Client: The target is a bacterial D,D-heptose 1,7-bisphosphate phosphatase: MPNKAIFFDRDGTLNVDVHYLHDPAEFAWTEGAVEAIRWANAHGFLVIVVTNQSGIARGYYGEDSVRRLHDWMNAELAQHGAHIDAFYYCPHHPEGRVPAYTRVCGCRKPAPGMLLRAITEHDIDPAASLMIGDAARDVMAAKQAGVRGVRYVGGSLADCVREALAS

The starting design is a 72-residue minibinder: MTPKQQFQILVLPAPEAFLMIFRLLQQGKNVTFEEFKNTMLNSLEKQGYDTTKYDEKDVDEVLRKELDELKD

The predicted pose of the binder on its target:
């Protein structure tokens, strides 16, 4: 049976956006973010992060820094009985400074590649799933992947999730 | 929900205009804020939304953030 998922943007949705965040010392959860994840865990949703990380292409930090931050996030969530099932990030940018990551790609939102990859890898039904993000590019990436997109504009992220699913 | 937050949500109904700007940026074209703003507002108005009921400072803040994120 296919899975259902809640996809989350990271910066500005799960965590306060401090631009090019890669250090756990600068990390702060958005209001209701841990509760939103725990709620999703308890209601049969896979929780999947999809995040643009152009700082990698720009040379500000590497993929290992992003992976360490994501491991740290799950360690923090575990203390609250919650977890993220998978993380996807796009390291690319067409105007980057690191040649290996300087390109046009299919994964940098609003392109849908990260969602499409997660859908395949986790056997997800896109029609039973939703994407939550604070930017138009998040909703547009979801739309192109056949996933309902929901714009987060502030307040409790847990309320945003519950309201989106109640309608 | 504040009028600014209402406008943030309103940007979502203009997907074709947004994705057109994204493709131009991927091609290396320079897209100014005024070009982006006009494209987005014209698309919304063509769909029947009244964009003049929002404060221009809020519209500009939302759209500058959207363009900056699209370029980033």
């Amino acid at each position: 049976m296919p899975n259902k998922a809640i996809f989350f943007d990271r910066d500005g949705t799960l965590n306060v956006d401090v631009h090019y965040l890669h250090d756990p010392a600068e990390f702060a959860w958005t209001e209701g973010a841990v509760e939103a994840i725990r709620w999703a865990n308890a209601h049969g949703f896979l929780v999947i992060v999809v995040t643009n990380q152009s700082g990698i292409a720009r040379g500000y930090y590497g993929e290992d820094s992003v992976r360490r931050l994501h491991d740290w996030m799950n360690a923090e969530l575990a203390q609250h009985g919650a977890h993220i099932d998978a993380f996807y990030y796009c390291p690319h940018h067409p105007e980057g400074r690191v040649p290996a990551y300087t390109r046009v790609c299919g994964c940098r939102k609003p392109a849908p590649g990260m969602l499409l990859r997660a859908i395949t890898e986790h056997d997800i039904d896109p029609a039973a799933s939703l994407m939550i993000g604070d930017a138009a590019r998040d909703v547009m990436a979801a739309k192109q992947a056949g996933v309902r997109g929901v714009r987060y504009v502030g307040g409790s992220l847990a309320d945003c999730v519950r309201e989106a699913l109640a309608s | 929900m504040t009028p600014k937050q209402q406008f943030q949500i309103l940007v979502l109904p203009a997907p074709e205009a947004f994705l057109m700007i994204f493709r131009l940026l991927q091609q290396g074209k320079n897209v100014t804020f005024e070009e982006f703003k006009n494209t987005m507002l014209n698309s919304l108005e063509k769909q029947g939304y009244d964009t003049t009921k929002y404060d221009e400072k809020d519209v500009d803040e939302v759209l500058r953030k959207e363009l900056d994120e699209l370029k980033d």

Where do they meet?

Consultant: The site spans the target's helical stretch from Ala136 to Gln144, strand residue Arg151, and loops carrying Tyr20, Pro110, Asp134 and Val153. The binder uses helices 1, 2 and 4 and its tail. All structures and binding effects here are computed, not measured. Each step changes the best binder so far, called the reference.

Client: Would E66W make a stronger or a weaker candidate?

Consultant: Far weaker, the predictions say. Glu66, in helix 4, forms a salt bridge with target Arg151 and a hydrogen bond to the Ala136 backbone. Bulky, uncharged tryptophan cannot supply that bridge, and no reliable bound arrangement emerges.

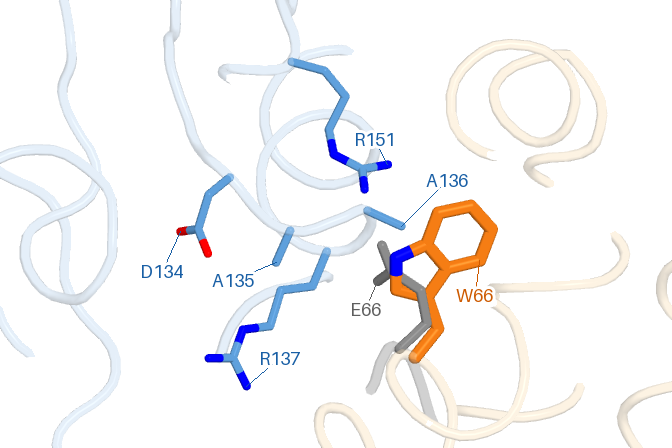
E66W near target Ala136 and Arg151, with the old side chain gray, the new one orange and target residues blue. Throughout, dashed lines are the polar contacts of just the one model drawn; only those that persist from model to model count as bonds in the text.

Client: Describe how the E69Q variant binds.

Consultant: More tightly, in the model, so it becomes the reference. Glu69, in helix 4, sits near the target's acidic Asp17 and Asp134. Neutral glutamine probably relieves that repulsion, while keeping the backbone hydrogen bond to target Arg137 and now resting against it.

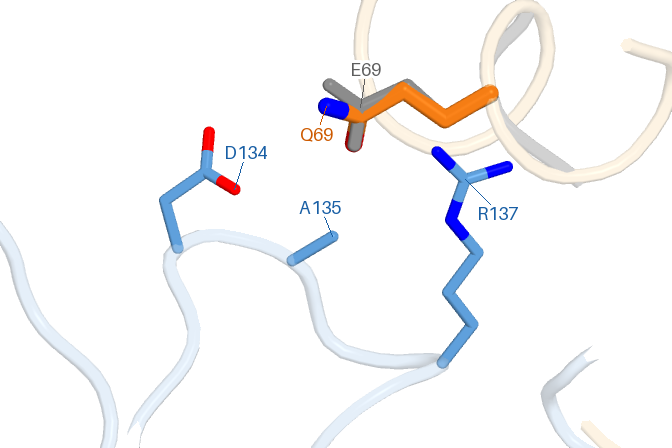
E69Q beside target Asp134 and Arg137.

Client: True or false: F18P with K71F would cost binding.

Consultant: True, a large predicted loss, with no dependable pose. Phe18, in helix 2, lies against target Pro110, Ala136, Arg137 and Met140, while the backbone of binder Lys71 bonds to target His93. Proline removes the aromatic ring and could distort the helix, but neither change is isolated.

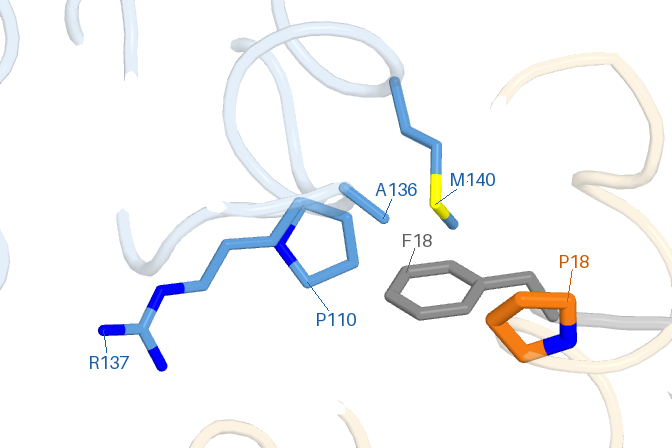
F18P among target Pro110, Ala136, Arg137 and Met140.

Client: Would E66R bind better or worse?

Consultant: Much worse, by prediction, and its placement is uncertain. A positive side chain replaces the acid paired with target Arg151, plausibly turning attraction into repulsion.

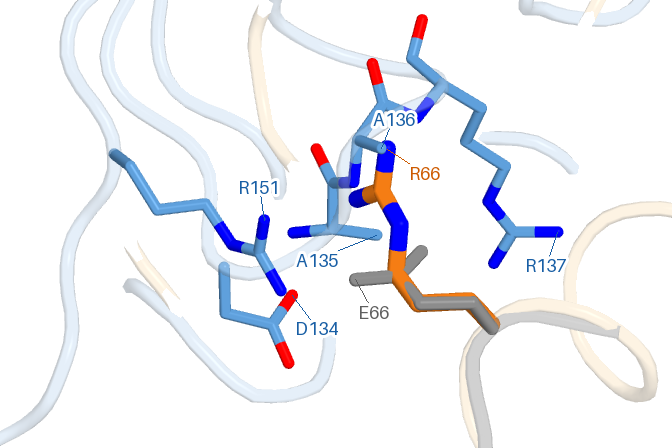
E66R overlaid on the reference pose, near target Ala136 and Arg151.

Client: Is Q8A with Q69E a stronger or a weaker candidate?

Consultant: Weaker, it seems from the model. In helix 1, Ala8 keeps the backbone bond to target Arg151 but loses glutamine's contact with Val153. Glu69 puts negative charge back beside target Asp134, a likely culprit given the earlier E69Q result.

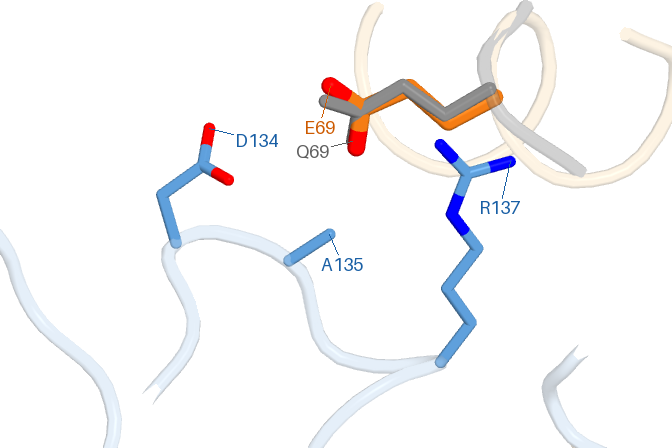
Q69E beside target Asp134 and Arg137.

Client: How does F22L bind compared with the reference?

Consultant: Far more weakly, as computed. Leucine still reaches target Pro110 from helix 2, but other contacts disappear: binder Phe18 with Pro110, binder Pro15 with Met140, and binder Ile9 with Arg151. The larger ring may support the surrounding packing.

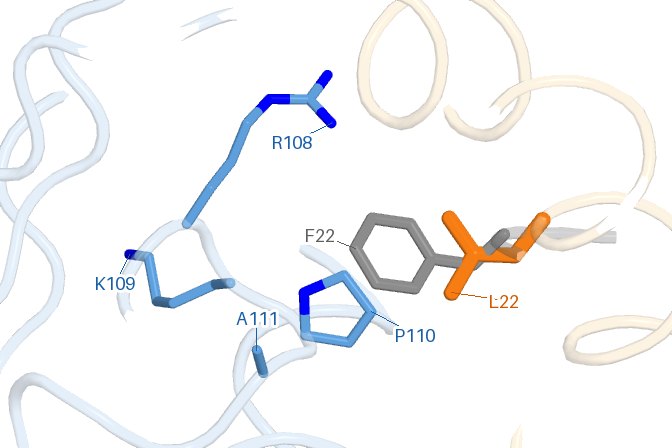
F22L beside target Pro110 and Ala111.

Client: True or false: Q26L with K65E would cost binding.

Consultant: True, some predicted binding is lost. In helix 2, Leu26 settles against target Val104, which glutamine only grazes in this comparison. In helix 4, Glu65 gives up lysine's salt bridge to target Asp134. The charge reversal may outweigh the added packing, though the two are not separated.

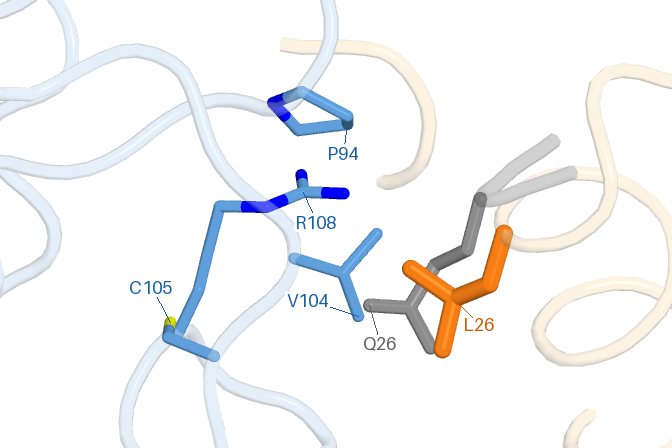
Q26L near target Val104 and Arg108.

Client: Would E66D bind better or worse?

Consultant: Better in the predictions, and it is carried forward. The shorter aspartate keeps the salt bridge to target Arg151 but lets go of Ala136. Binder Gln8, Pro15 and Gln69 gain contacts with target Arg151, Lys143 and Ala135 respectively, while binder Ile9 loses its own. Alongside tryptophan and arginine, this suggests that negative charge is what matters here.

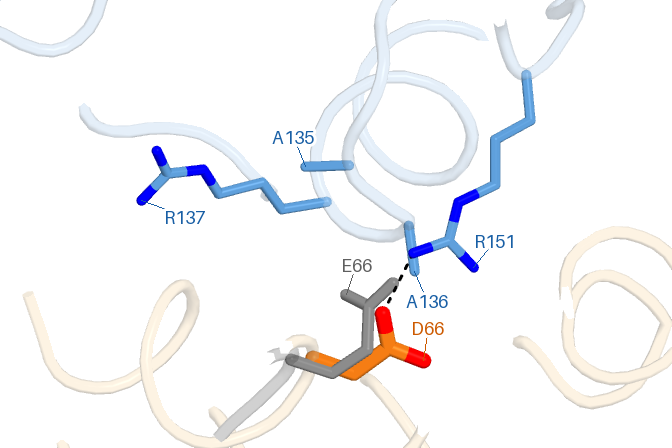
E66D near target Ala136 and Arg151.

Client: Does L19F with K71Y make a stronger or a weaker candidate?

Consultant: A much weaker one, the model suggests. In helix 2, Phe19 adds target Met140 to leucine's contacts with Pro110 and Gln144, and the backbone of binder Tyr71 gains a bond to target Arg58. However, binder Asp72 loses its Ser54 hydrogen bond and Arg58 salt bridge. That disturbance of the tail may explain the loss, whichever change causes it.

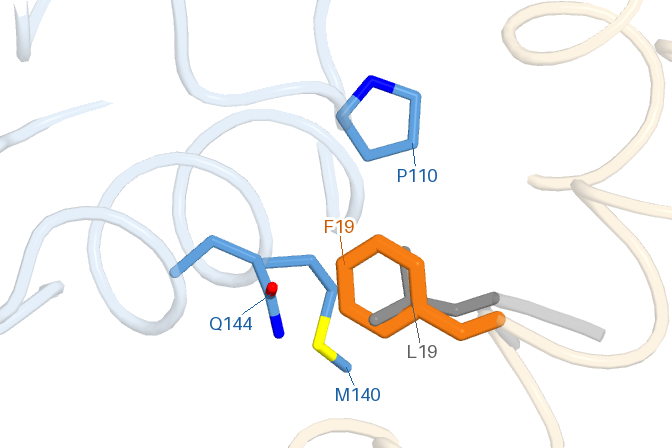
L19F among target Pro110, Met140 and Gln144.

Client: Describe the binding of L70E with D72H.

Consultant: It is predicted to be far weaker, with no convincing complex. Leu70, in helix 4, rests on target Pro110, and terminal Asp72 bonds to target Tyr20, Ser54 and Arg58. The pair puts charge on a nonpolar contact and removes an acid from a salt bridge, and either could be costly.

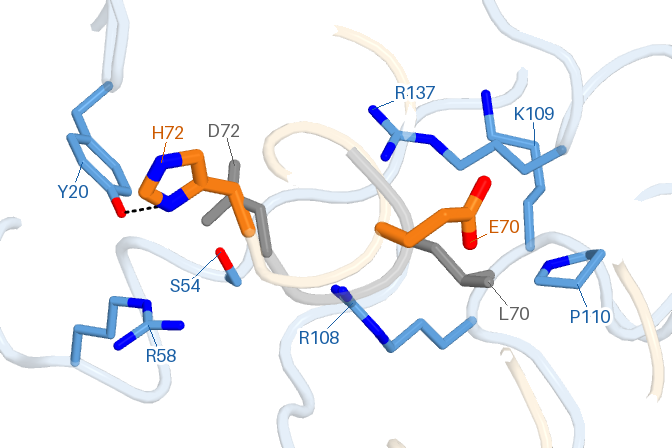
L70E and D72H near target Tyr20, Ser54, Arg58 and Pro110.

Client: True or false: Q5Y would cost binding.

Consultant: True, according to the model. Gln5, in helix 1, both touches target Val153 and hydrogen-bonds to its backbone. Tyrosine keeps only the packing, so the amide's bond seems useful.

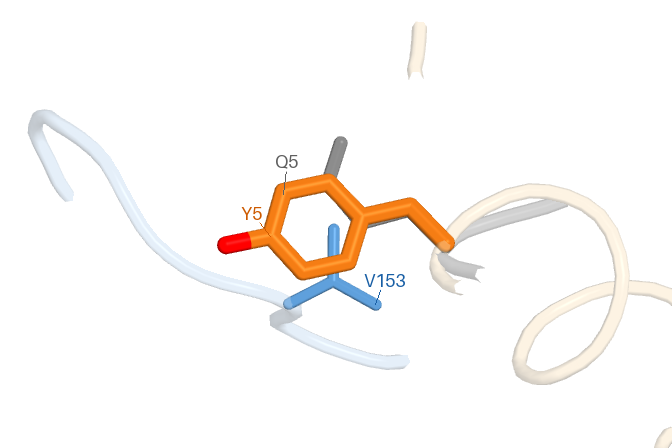
Q5Y beside target Val153.

Client: Would Q26E bind better or worse?

Consultant: Neither; predicted binding is about the same, and the reference stays. Glutamate still touches target Val104 but lacks the hydrogen bond to Arg108 that glutamine now makes. New contacts from binder Leu12 to target Lys143 and binder Phe22 to target Ala111 may compensate.

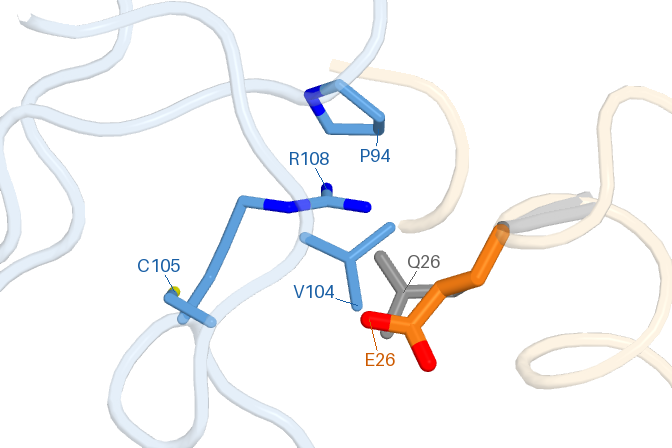
Q26E near target Val104 and Arg108.

Client: Is F18Y a stronger or a weaker candidate?

Consultant: It seems equivalent in the model, so Phe18 stays. Tyrosine preserves the ring's contacts with target Pro110, Ala136, Arg137 and Met140. Its added hydrogen bond to the Arg137 backbone brings no evident benefit, perhaps because the hydroxyl must give up water to form it.

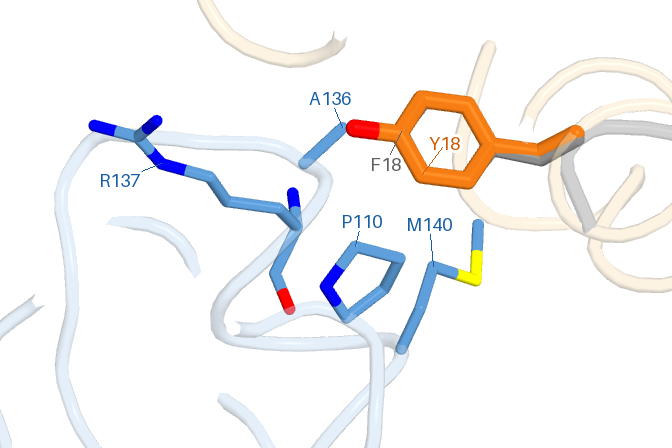
F18Y among target Pro110, Ala136, Arg137 and Met140.

Client: How does F18I with L19M bind?

Consultant: More weakly than the reference, by prediction. Of the ring's target partners, Ile18 retains only Met140. Binder Met19 keeps leucine's contacts and also reaches Met140. Losing the broad aromatic surface is the likelier cause, though it is not isolated.

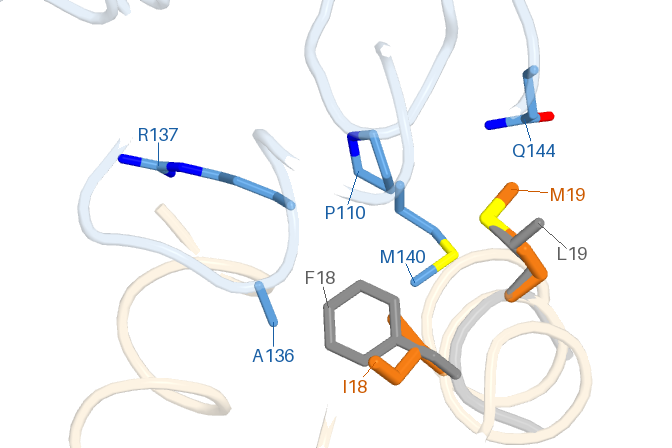
F18I and L19M near target Pro110, Met140 and Gln144.

Client: True or false: Q8Y would cost binding.

Consultant: True, computed binding drops. Tyrosine keeps glutamine's contacts with target Arg151 and Val153, and adds a hydrogen bond to the Asp134 backbone. The contacts do not explain the loss.

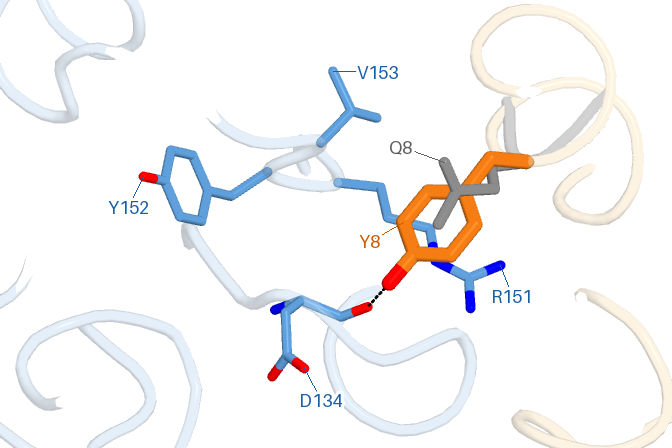
Q8Y near target Asp134, Arg151 and Val153.

Client: Would Q8H bind better or worse?

Consultant: Worse, the predictions say, although histidine keeps glutamine's contacts and adds a hydrogen bond to target Arg151. Taken with tyrosine, this suggests that a rigid ring fits poorly here.

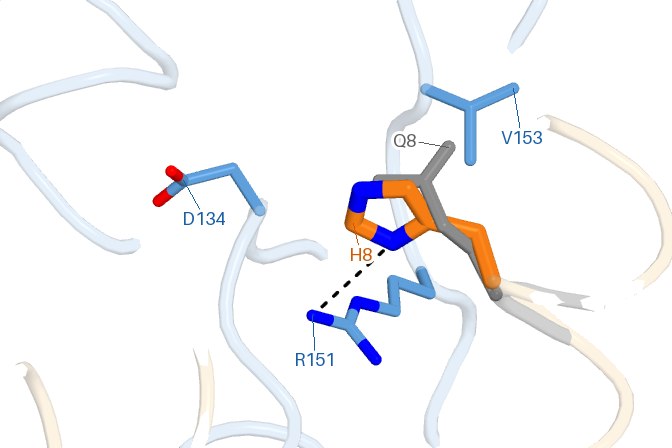
Q8H near target Arg151 and Val153.

Client: Does P13K with Q26E make a stronger or a weaker candidate?

Consultant: A stronger one in the model, and both changes enter the reference. As before, Glu26 keeps target Val104 and loses the Arg108 bond, while binder Phe22 gains target Ala111. Q26E alone is neutral, which points to P13K or the combination. Neither proline nor lysine at position 13 steadily touches the target, so the effect may be indirect, perhaps through the shape of helix 1.

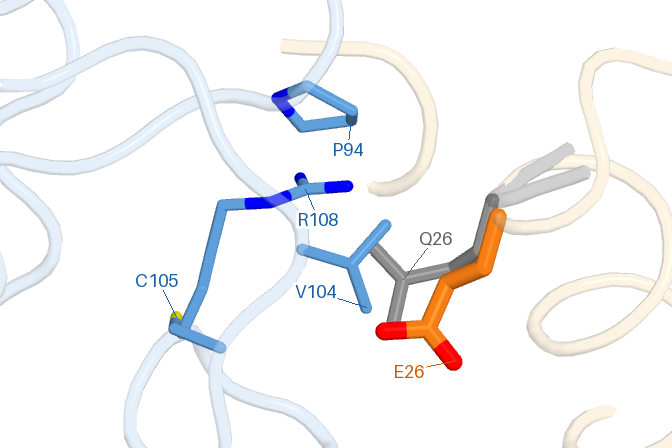
Q26E near target Val104 and Arg108.

Client: Describe how E26G with K65R binds.

Consultant: Much as the reference does, by prediction, so neither is kept. Gly26 only brushes target Val104. Binder Arg65 forms a salt bridge with target Asp134, which lysine scarcely reaches in this reference, but it also approaches the positive Arg151. These effects may cancel.

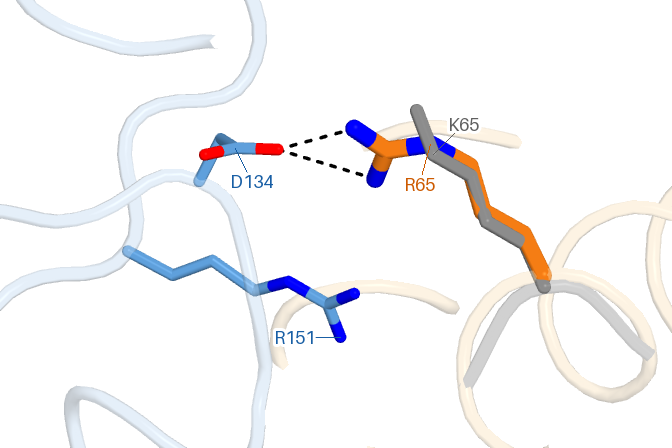
K65R near target Asp134 and Arg151.

Client: True or false: Q8A would cost binding.

Consultant: False; predicted binding is retained, and the reference stands. Alanine loses target Val153 but keeps the packing and backbone bond with Arg151, while binder Lys65 regains its bridge to target Asp134. This supports blaming Q69E for the earlier paired loss, although the reference has since changed.

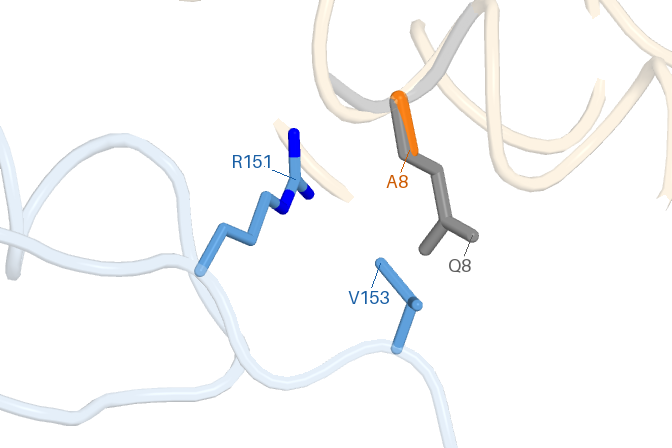
Q8A beside target Arg151 and Val153.

Client: Which design is best overall?

Consultant: The one carrying P13K, Q26E, E66D and E69Q. It is predicted to bind far better than the start, with a confidently modelled interface. Its sequence is: MTPKQQFQILVLKAPEAFLMIFRLLEQGKNVTFEEFKNTMLNSLEKQGYDTTKYDEKDVDEVLRKDLDQLKD

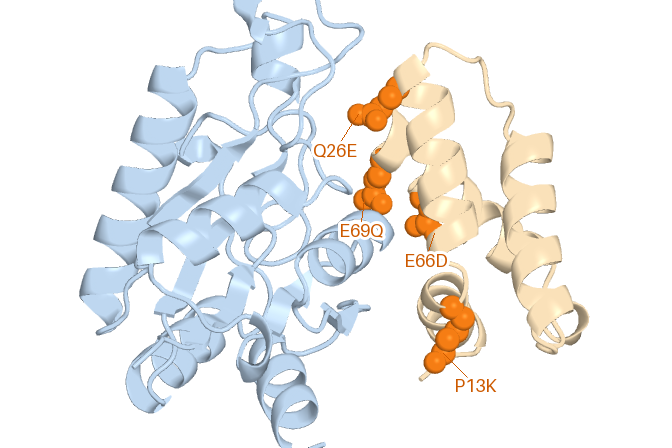
The final complex, with the target pale blue, the binder pale orange and side chains that differ from the start as orange spheres.

Client: What does this target want from a binder?

Consultant: The predictions favor an acid at binder position 66, preferably aspartate, facing target Arg151, and neutral glutamine at 69, near target Asp134. They favor aromatic packing around target Pro110 and Met140, with phenylalanine or tyrosine at 18 and phenylalanine at 22. Binder Gln5 is worth keeping for its bond to target Val153. Position 8 accepts glutamine or alanine, 26 appears tolerant, and lysine at 13 may help indirectly.

On evidence from paired changes only, they also favor leucine at 19 and 70, a positive residue at 65, and Lys71 followed by Asp72, whose acid engages target Tyr20, Ser54 and Arg58. They argue against tryptophan or arginine at 66, glutamate at 69, rings at 5 or 8, and smaller, nonaromatic side chains at 18 or 22.